A binder for the bacterial sulfur reduction protein DsrE had to cover a chemically mixed surface. Leucine, methionine, phenylalanine and alanine side chains lay on a helix and neighboring strands, bordered by acidic and basic residues. The problem was to bury the nonpolar part without leaving nearby charges short of water or a partner.

The target sequence was: MVKVQEPVKESFVILCASGFDHVARAKSALMFAALAAAAEYHTVVYCIQQGVDIMVRGAIQEYEKEHPSKPSLSQRLKEALDEGVEILCCSQTMENKGLTEEDLIEGARVSGAMTLIDITVDAKGVLCF

The starting design, a helical minibinder of 78 residues, was: GVIYFDDPIERLSELYDEVKEMGMSREQLRRAMRSAMRRFEERRRRRGRGSPEERQFRFLLAMFDGLAELRRRLRRRS

The predicted pose of the binder on its target:
Amino acid sequence: MVKVQEPVKESFVILCASGFDHVARAKSALMFAALAAAAEYHTVVYCIQQGVDIMVRGAIQEYEKEHPSKPSLSQRLKEALDEGVEILCCSQTMENKGLTEEDLIEGARVSGAMTLIDITVDAKGVLCF
Amino acid sequence: GVIYFDDPIERLSELYDEVKEMGMSREQLRRAMRSAMRRFEERRRRRGRGSPEERQFRFLLAMFDGLAELRRRLRRRS
């Protein structure tokens, strides 16, 4: 590709609305994020609705005490974070649930809808779960 | 069958877990995914952009291709 010199990392966005209500989908979201990040895309998981619940500190661990599974949701999350996946939680969803950024795991932050629009405009791919 | 939309995602998940159990390193994963994405990008340029659904499905196939290639390499070592 001789026309492109030193391209800035392209982005990939995973919209995740599923949480403990659809654990298989939440696992798939995190798996795809890990794979996109491994391909060296700047990869964002943007959580809305029930997807925010899995990013609450301790929530996955509490869930897994009563719902052991393989692969586990905690393992999928760890894999995504290890690849450098950025996790953003919708500010409106956080407010509706009475959550603050202090309630979230390390590696997750609060973000508004304008950030989602900004990152999807130039994203190489967007997948929804 | 009624599980058309779940089968490709489930097979990808099984393949990902299989290569992890075979002892893949994170660097091996990154190389395989980068290689698959480069092949995907070249095919996209020749074929044109396609519909949003076609692009997402082709991306899924590219991830599968990368993991399948990684599995083949790991099998040659064992």
């Amino acid at each position: 590709m001789v026309k492109v010199q030193e391209p800035v990392k392209e982005s990939f966005v995973i919209l995740c609305a599923s949480g403990f209500d659809h654990v298989a989908r939440a696992k798939s979201a995190l798996m795809f994020a890990a794979l996109a990040a491994a391909a060296e895309y700047h990869t964002v998981v943007y959580c809305i609705q029930q997807g925010v619940d899995i990013m609450v500190r301790g929530a996955i661990q509490e869930y897994e005490k009563e719902h052991p599974s393989k692969p586990s949701l905690s393992q999928r999350l760890k894999e995504a974070l290890d690849e450098g996946v950025e996790i953003l939680c919708c500010s409106q969803t956080m407010e509706n649930k009475g959550l603050t950024e202090e309630d979230l795991i390390e590696g997750a932050r609060v973000s508004g809808a304008m950030t989602l629009i900004d990152i999807t405009v130039d994203a190489k791919g967007v997948l929804c779960f | 069958g009624v599980i058309y939309f779940d089968d490709p995602i489930e097979r990808l998940s099984e393949l990902y877990d299989e290569v992890k159990e075979m002892g893949m390193s994170r660097e091996q994963l990154r190389r395989a995914m980068r290689s698959a994405m480069r092949r995907f990008e070249e095919r996209r340029r020749r074929r044109g952009r396609g519909s949003p659904e076609e692009r997402q499905f082709r991306f899924l196939l590219a991830m599968f291709d990368g993991l399948a290639e990684l599995r083949r390499r790991l099998r040659r070592r064992s």

Every structure and every effect on binding described here was computed, not measured. Each mutant carried one new mutation in the binder and was compared with the template, the best design up to that point.

Mutation of leucine 67 to glutamate sharply reduced predicted binding. Leu67, in the binder's third helix, had packed against target Leu35, and the mutant could not be placed on the target with confidence. A carboxylate is costly to remove from water, and a leucine neighbor probably offered nothing in return.

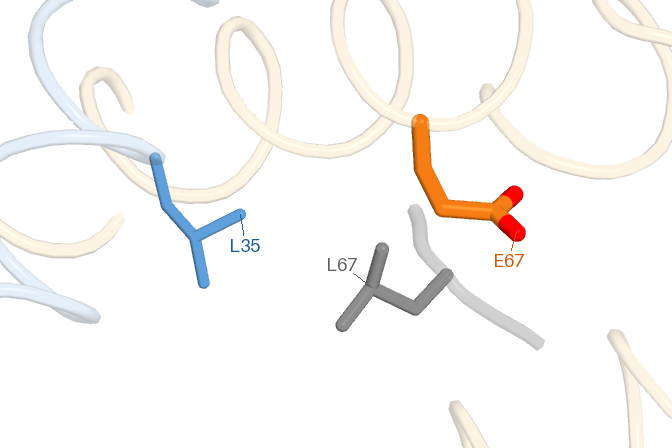
Leucine 67 to glutamate, overlaid on the template's pose near target Leu35, with the old side chain gray, the new one orange and the target blue. In every panel, a dashed line is a polar contact in that particular model; only those that persist from model to model count as bonds in the text.

Changing tyrosine 16 to arginine gave a much lower predicted affinity. From the first helix, Tyr16 had lain against target Met31, Leu35, Arg76 and Glu79, hydrogen bonding to the glutamate. No reliable arrangement emerged with arginine, which presumably could not replace the ring's broad packing surface.

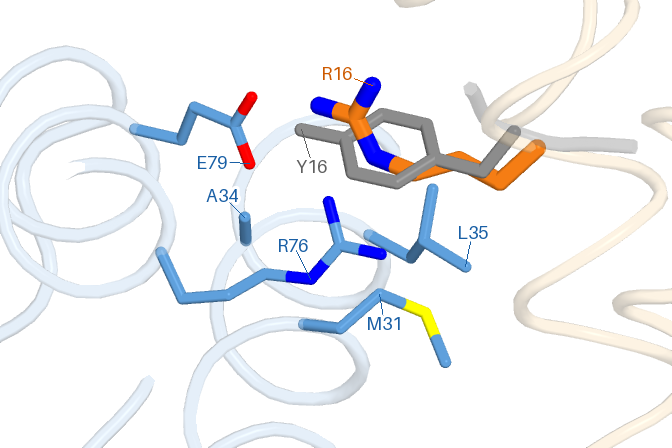
Tyrosine 16 to arginine, with target Met31, Leu35, Arg76 and Glu79.

With lysine 20 changed to methionine, predicted binding was reduced. Methionine still touched target Glu79 and removed a positive charge from beside target Arg76, but it could not keep the lysine's salt bridge to Glu79. That ion pair appeared to outweigh the repulsion, although contacts elsewhere were also lost.

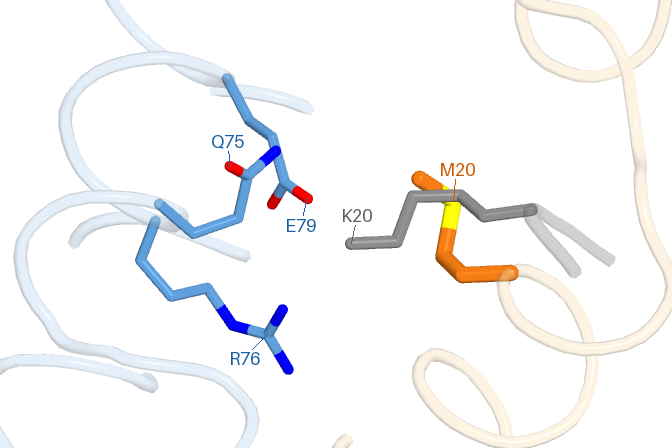
Lysine 20 to methionine, with target Gln75, Arg76 and Glu79.

Mutation of phenylalanine 59 to methionine left predicted binding essentially unchanged. This third-helix position kept its contact with target Phe12 and lost that with target Tyr41. A flexible nonpolar chain seemed an adequate substitute in this template, which was retained.

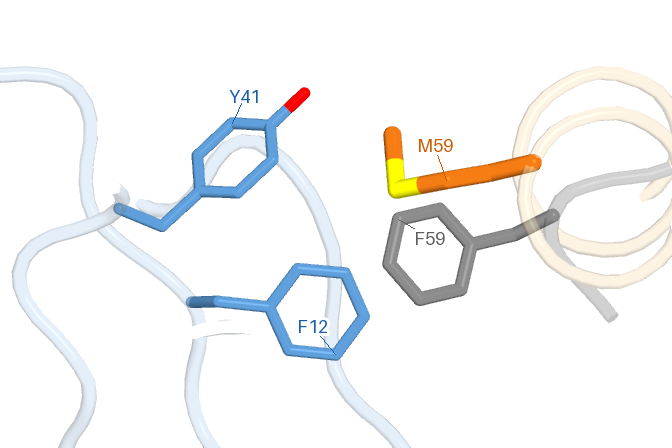
Phenylalanine 59 to methionine, with target Phe12 and Tyr41.

When aspartate 17 was changed to tyrosine, predicted affinity fell steeply. Asp17 had touched target Pro71 and formed a salt bridge with target Arg76, whereas the mutant had no dependable binding geometry. Either the missing charge or the added bulk could have been responsible.

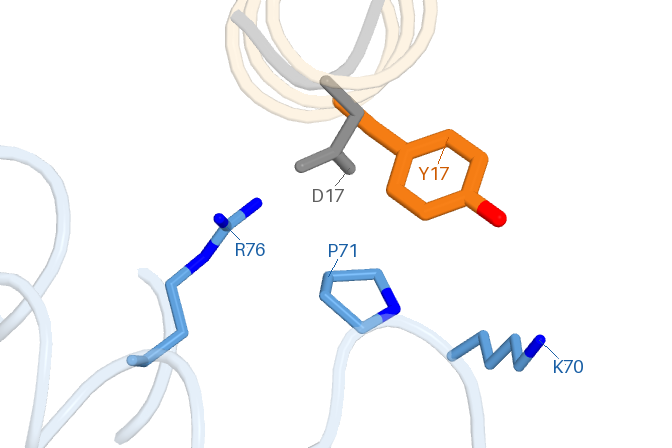
Aspartate 17 to tyrosine, with target Lys70, Pro71 and Arg76.

Replacement of tyrosine 16 by histidine greatly reduced predicted binding. The smaller, more polar ring reached only target Met31, giving up Leu35, Arg76 and Glu79, and the binder's Lys20 no longer packed against that glutamate. Aromatic character alone was apparently insufficient.

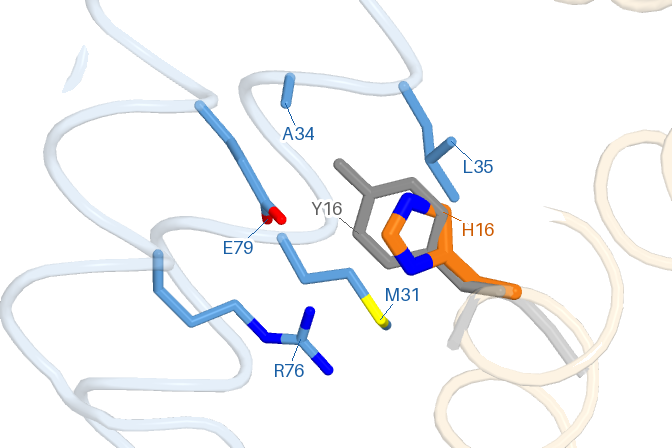
Tyrosine 16 to histidine, with target Met31, Leu35, Arg76 and Glu79.

Changing methionine 63 to phenylalanine improved predicted binding. Both side chains extended from the third helix to target Phe32, Leu35 and Ala36, so new partners did not explain the gain. The rigid ring may have filled the same nonpolar space more snugly. This mutant became the template.

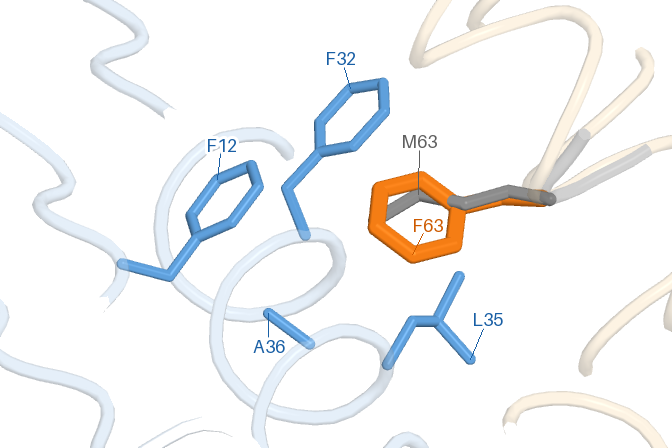
Methionine 63 to phenylalanine, with target Phe12, Phe32, Leu35 and Ala36.

Mutation of arginine 30 to histidine, in the second helix, made little difference to predicted affinity. Histidine preserved the packing against target Ala38 and exchanged a salt bridge with target Glu83 for a hydrogen bond. A full charge therefore seemed dispensable here, but the mutation was not kept.

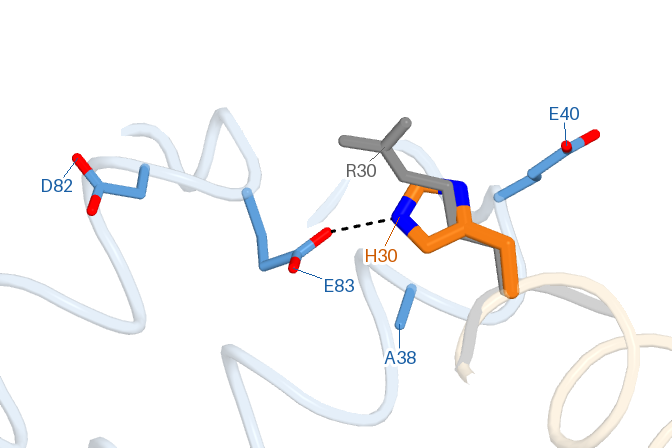
Arginine 30 to histidine, with target Ala38, Glu40, Asp82 and Glu83.

With arginine 44 changed to tyrosine, predicted binding was about the same. The mutation removed a positive charge from near target Lys124, but tyrosine found no lasting contact of its own. The repulsion had probably been mild, and the template kept its arginine.

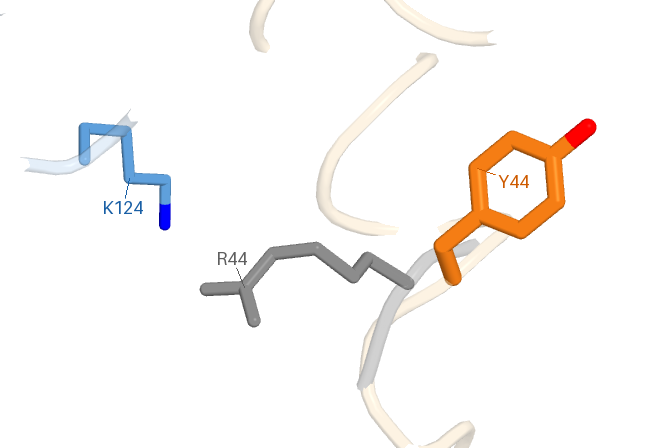
Arginine 44 to tyrosine, with target Lys124.

Shortening methionine 33 to alanine raised predicted affinity. Alanine gave up target Leu35 but still touched Ala38 and Ala39, while the binder's Arg30 shifted to a salt bridge with target Glu40. A methyl group facing the target's alanines may have let the helices settle closer together. Consistent with this, the binder's Met37 and Phe59 now packed more extensively. Ala33 joined Phe63 in the template.

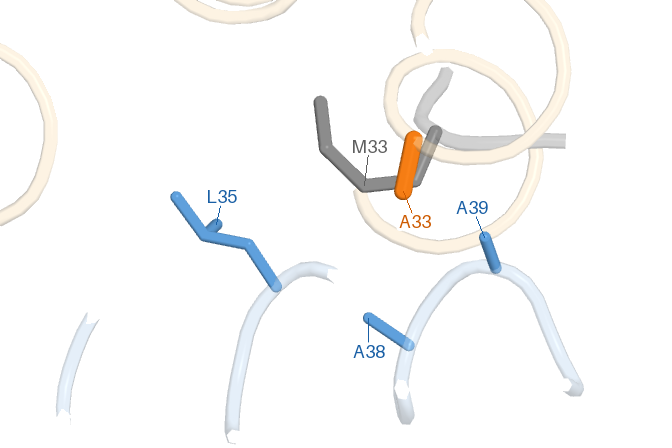
Methionine 33 to alanine, with target Leu35, Ala38 and Ala39.

Changing phenylalanine 59 to leucine lowered predicted affinity considerably. In the new template the ring spanned target Phe12, Phe32, Leu35, Ala36 and Leu127, of which leucine retained only Phe12 and Leu127. The earlier tolerance of methionine might have reflected its longer reach, or the smaller role this position played in the starting design.

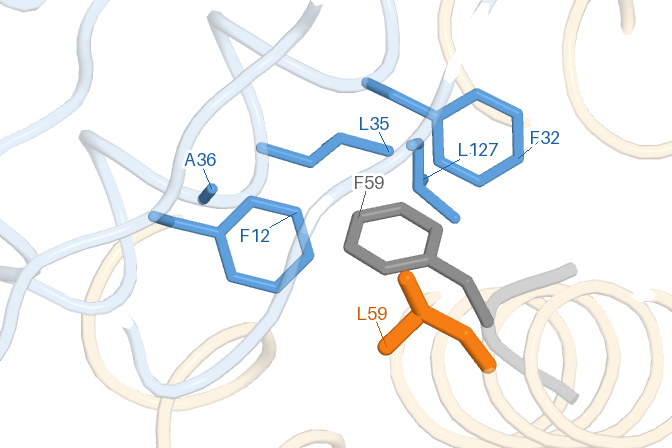
Phenylalanine 59 to leucine, with target Phe12, Phe32, Leu35, Ala36 and Leu127.

Mutation of glutamine 56 to leucine caused a large drop in predicted binding. Gln56, in the third helix, had hydrogen bonded to the backbone of target Cys128 and packed against target Phe129. Leucine lay against target Phe32 and Leu127 instead. These nonpolar contacts apparently could not replace a directional bond to the strand, which may have helped to position the helix.

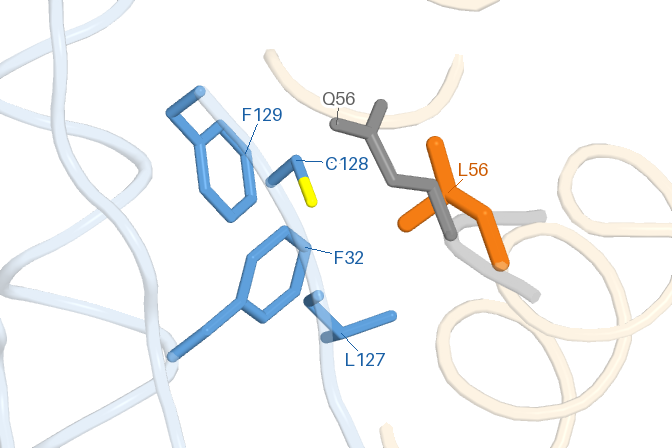
Glutamine 56 to leucine, with target Phe32, Leu127, Cys128 and Phe129.

When tyrosine 16 was changed to leucine, predicted binding was severely reduced, and the binder's placement became uncertain. Tyr16 had no hydrogen bond to target Glu79 in this template, but still covered Met31, Leu35, Arg76 and Glu79. Together with the arginine and histidine mutants, this suggested a need for a large, flat side chain.

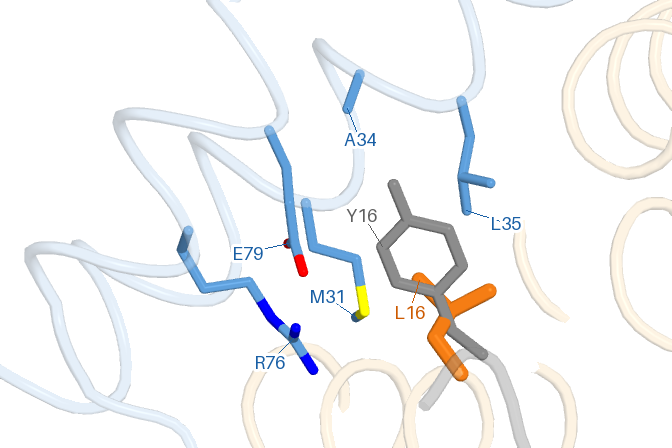
Tyrosine 16 to leucine, overlaid on the template's pose near target Met31, Leu35, Arg76 and Glu79.

Changing serine 78 to glutamine had no appreciable effect on predicted affinity. Neither side chain, at the binder's C terminus, made a persistent contact with the target, and serine was retained.

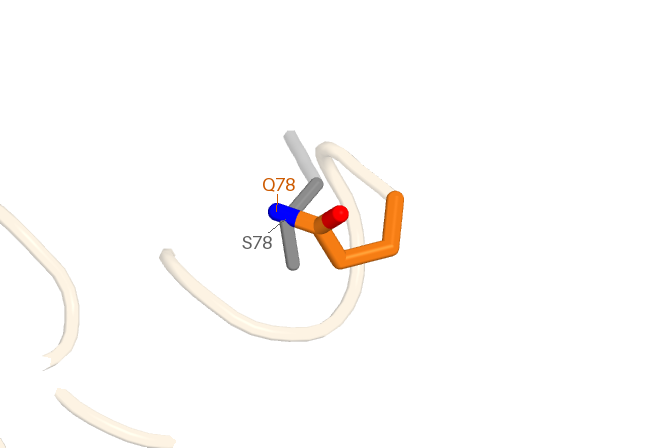
Serine 78 to glutamine, with no target residue close enough to be drawn.

Replacement of phenylalanine 40 by serine gave a far lower predicted affinity. The binder's Phe40 had packed from the second helix against target Phe12, which serine did not reach. The binder's Met37 also lost target Phe12 and Ala36, suggesting that the ring supported a larger nonpolar cluster.

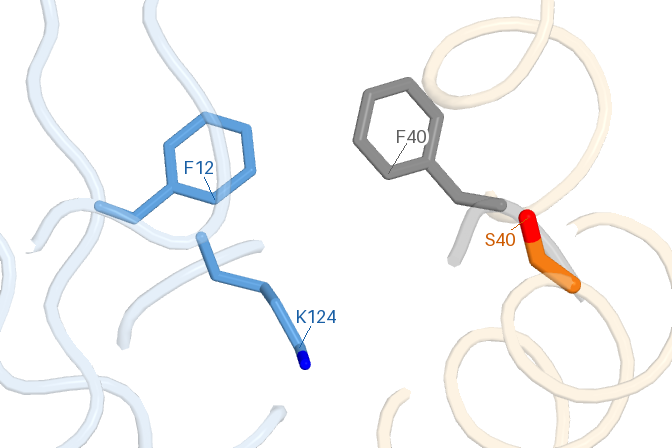
Phenylalanine 40 to serine, with target Phe12 and Lys124.

With methionine 37 changed to isoleucine, predicted binding was strongly reduced. Methionine had stretched among target Phe12, Ala36, Ala39 and Tyr41, but isoleucine touched only Tyr41, and the binder's Phe40 lost its contact too. Both residues are hydrophobic, so the shorter, branched shape was the likely cause.

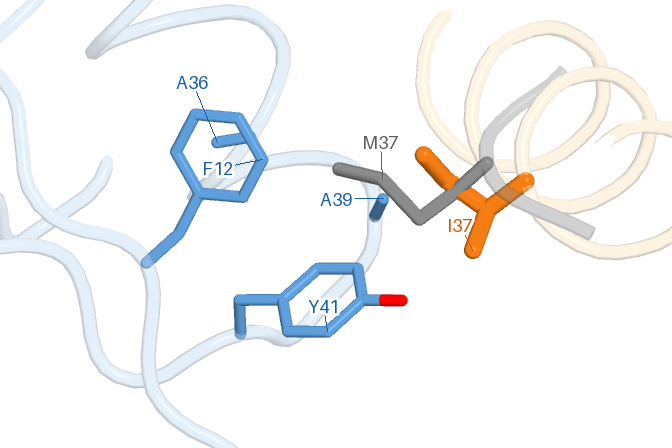
Methionine 37 to isoleucine, with target Phe12, Ala36, Ala39 and Tyr41.

Mutation of arginine 34 to tyrosine left predicted binding roughly unchanged. The salt bridge to target Glu40 disappeared, and the ring only grazed target Ala39, against which arginine had packed. The binder's Arg30 also paired with that glutamate and may have made Arg34 redundant. The mutation was not adopted.

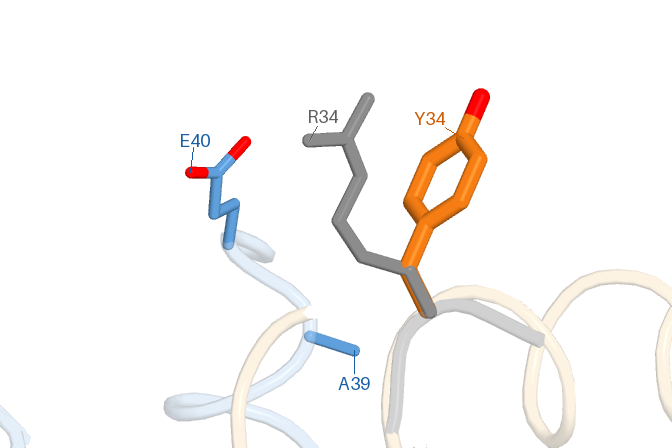
Arginine 34 to tyrosine, with target Ala39 and Glu40.

Changing phenylalanine 63 to aspartate made predicted affinity much lower. The ring had rested on target Leu35 in this template, whereas aspartate scarcely reached Leu35 or Phe32. Since methionine had served here and phenylalanine had done better, a short, charged side chain probably both underfilled the space and paid for its loss of water.

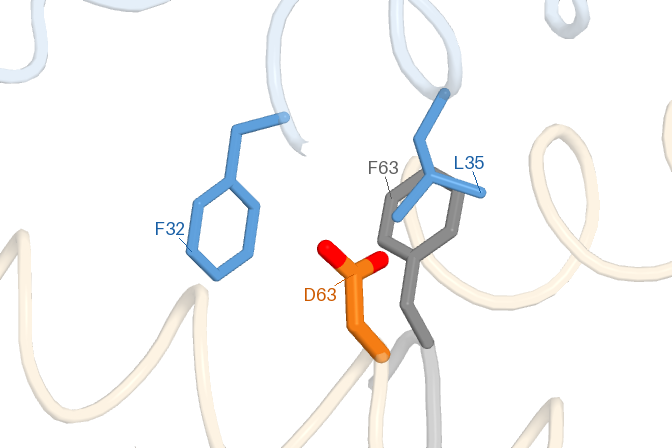
Phenylalanine 63 to aspartate, with target Phe32 and Leu35.

The best design thus carried two mutations, methionine 63 to phenylalanine and methionine 33 to alanine. Its predicted binding was greatly improved over that of the starting design, and its interface was modelled with confidence.

Its sequence was: GVIYFDDPIERLSELYDEVKEMGMSREQLRRAARSAMRRFEERRRRRGRGSPEERQFRFLLAFFDGLAELRRRLRRRS

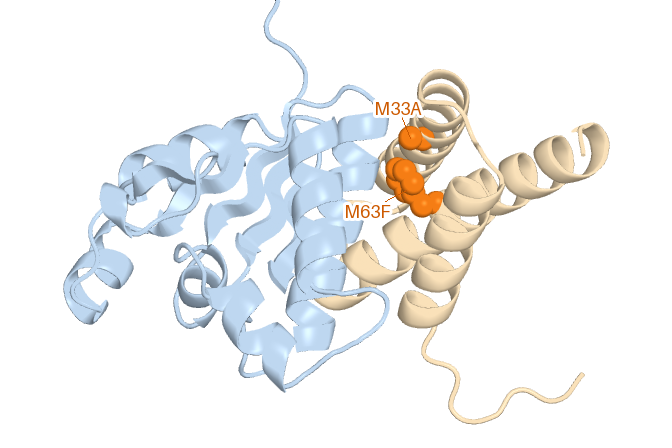
The final complex, with the target pale blue, the binder pale orange and the side chains that differ from the start as orange spheres.

The predictions favored a binder whose nonpolar side chains matched the shape of the surface formed by target Phe12, Met31, Phe32, Leu35 and Ala36. The interface was carried by large aromatic residues at binder positions 16, 40, 59 and 63 and a long, unbranched methionine at 37, with a small alanine at 33 facing target Ala38 and Ala39. Around this core, they favored Gln56 bonded to the target's strand backbone, Asp17 paired with target Arg76, and Lys20 paired with target Glu79. Positions 30, 34, 44 and 78 tolerated the substitutions tried. The changes to avoid were carboxylates at 63 or 67 beside target Leu35, shorter side chains at 16, 37, 40 or 59, and hydrophobic replacements for the polar residues at 17, 20 and 56.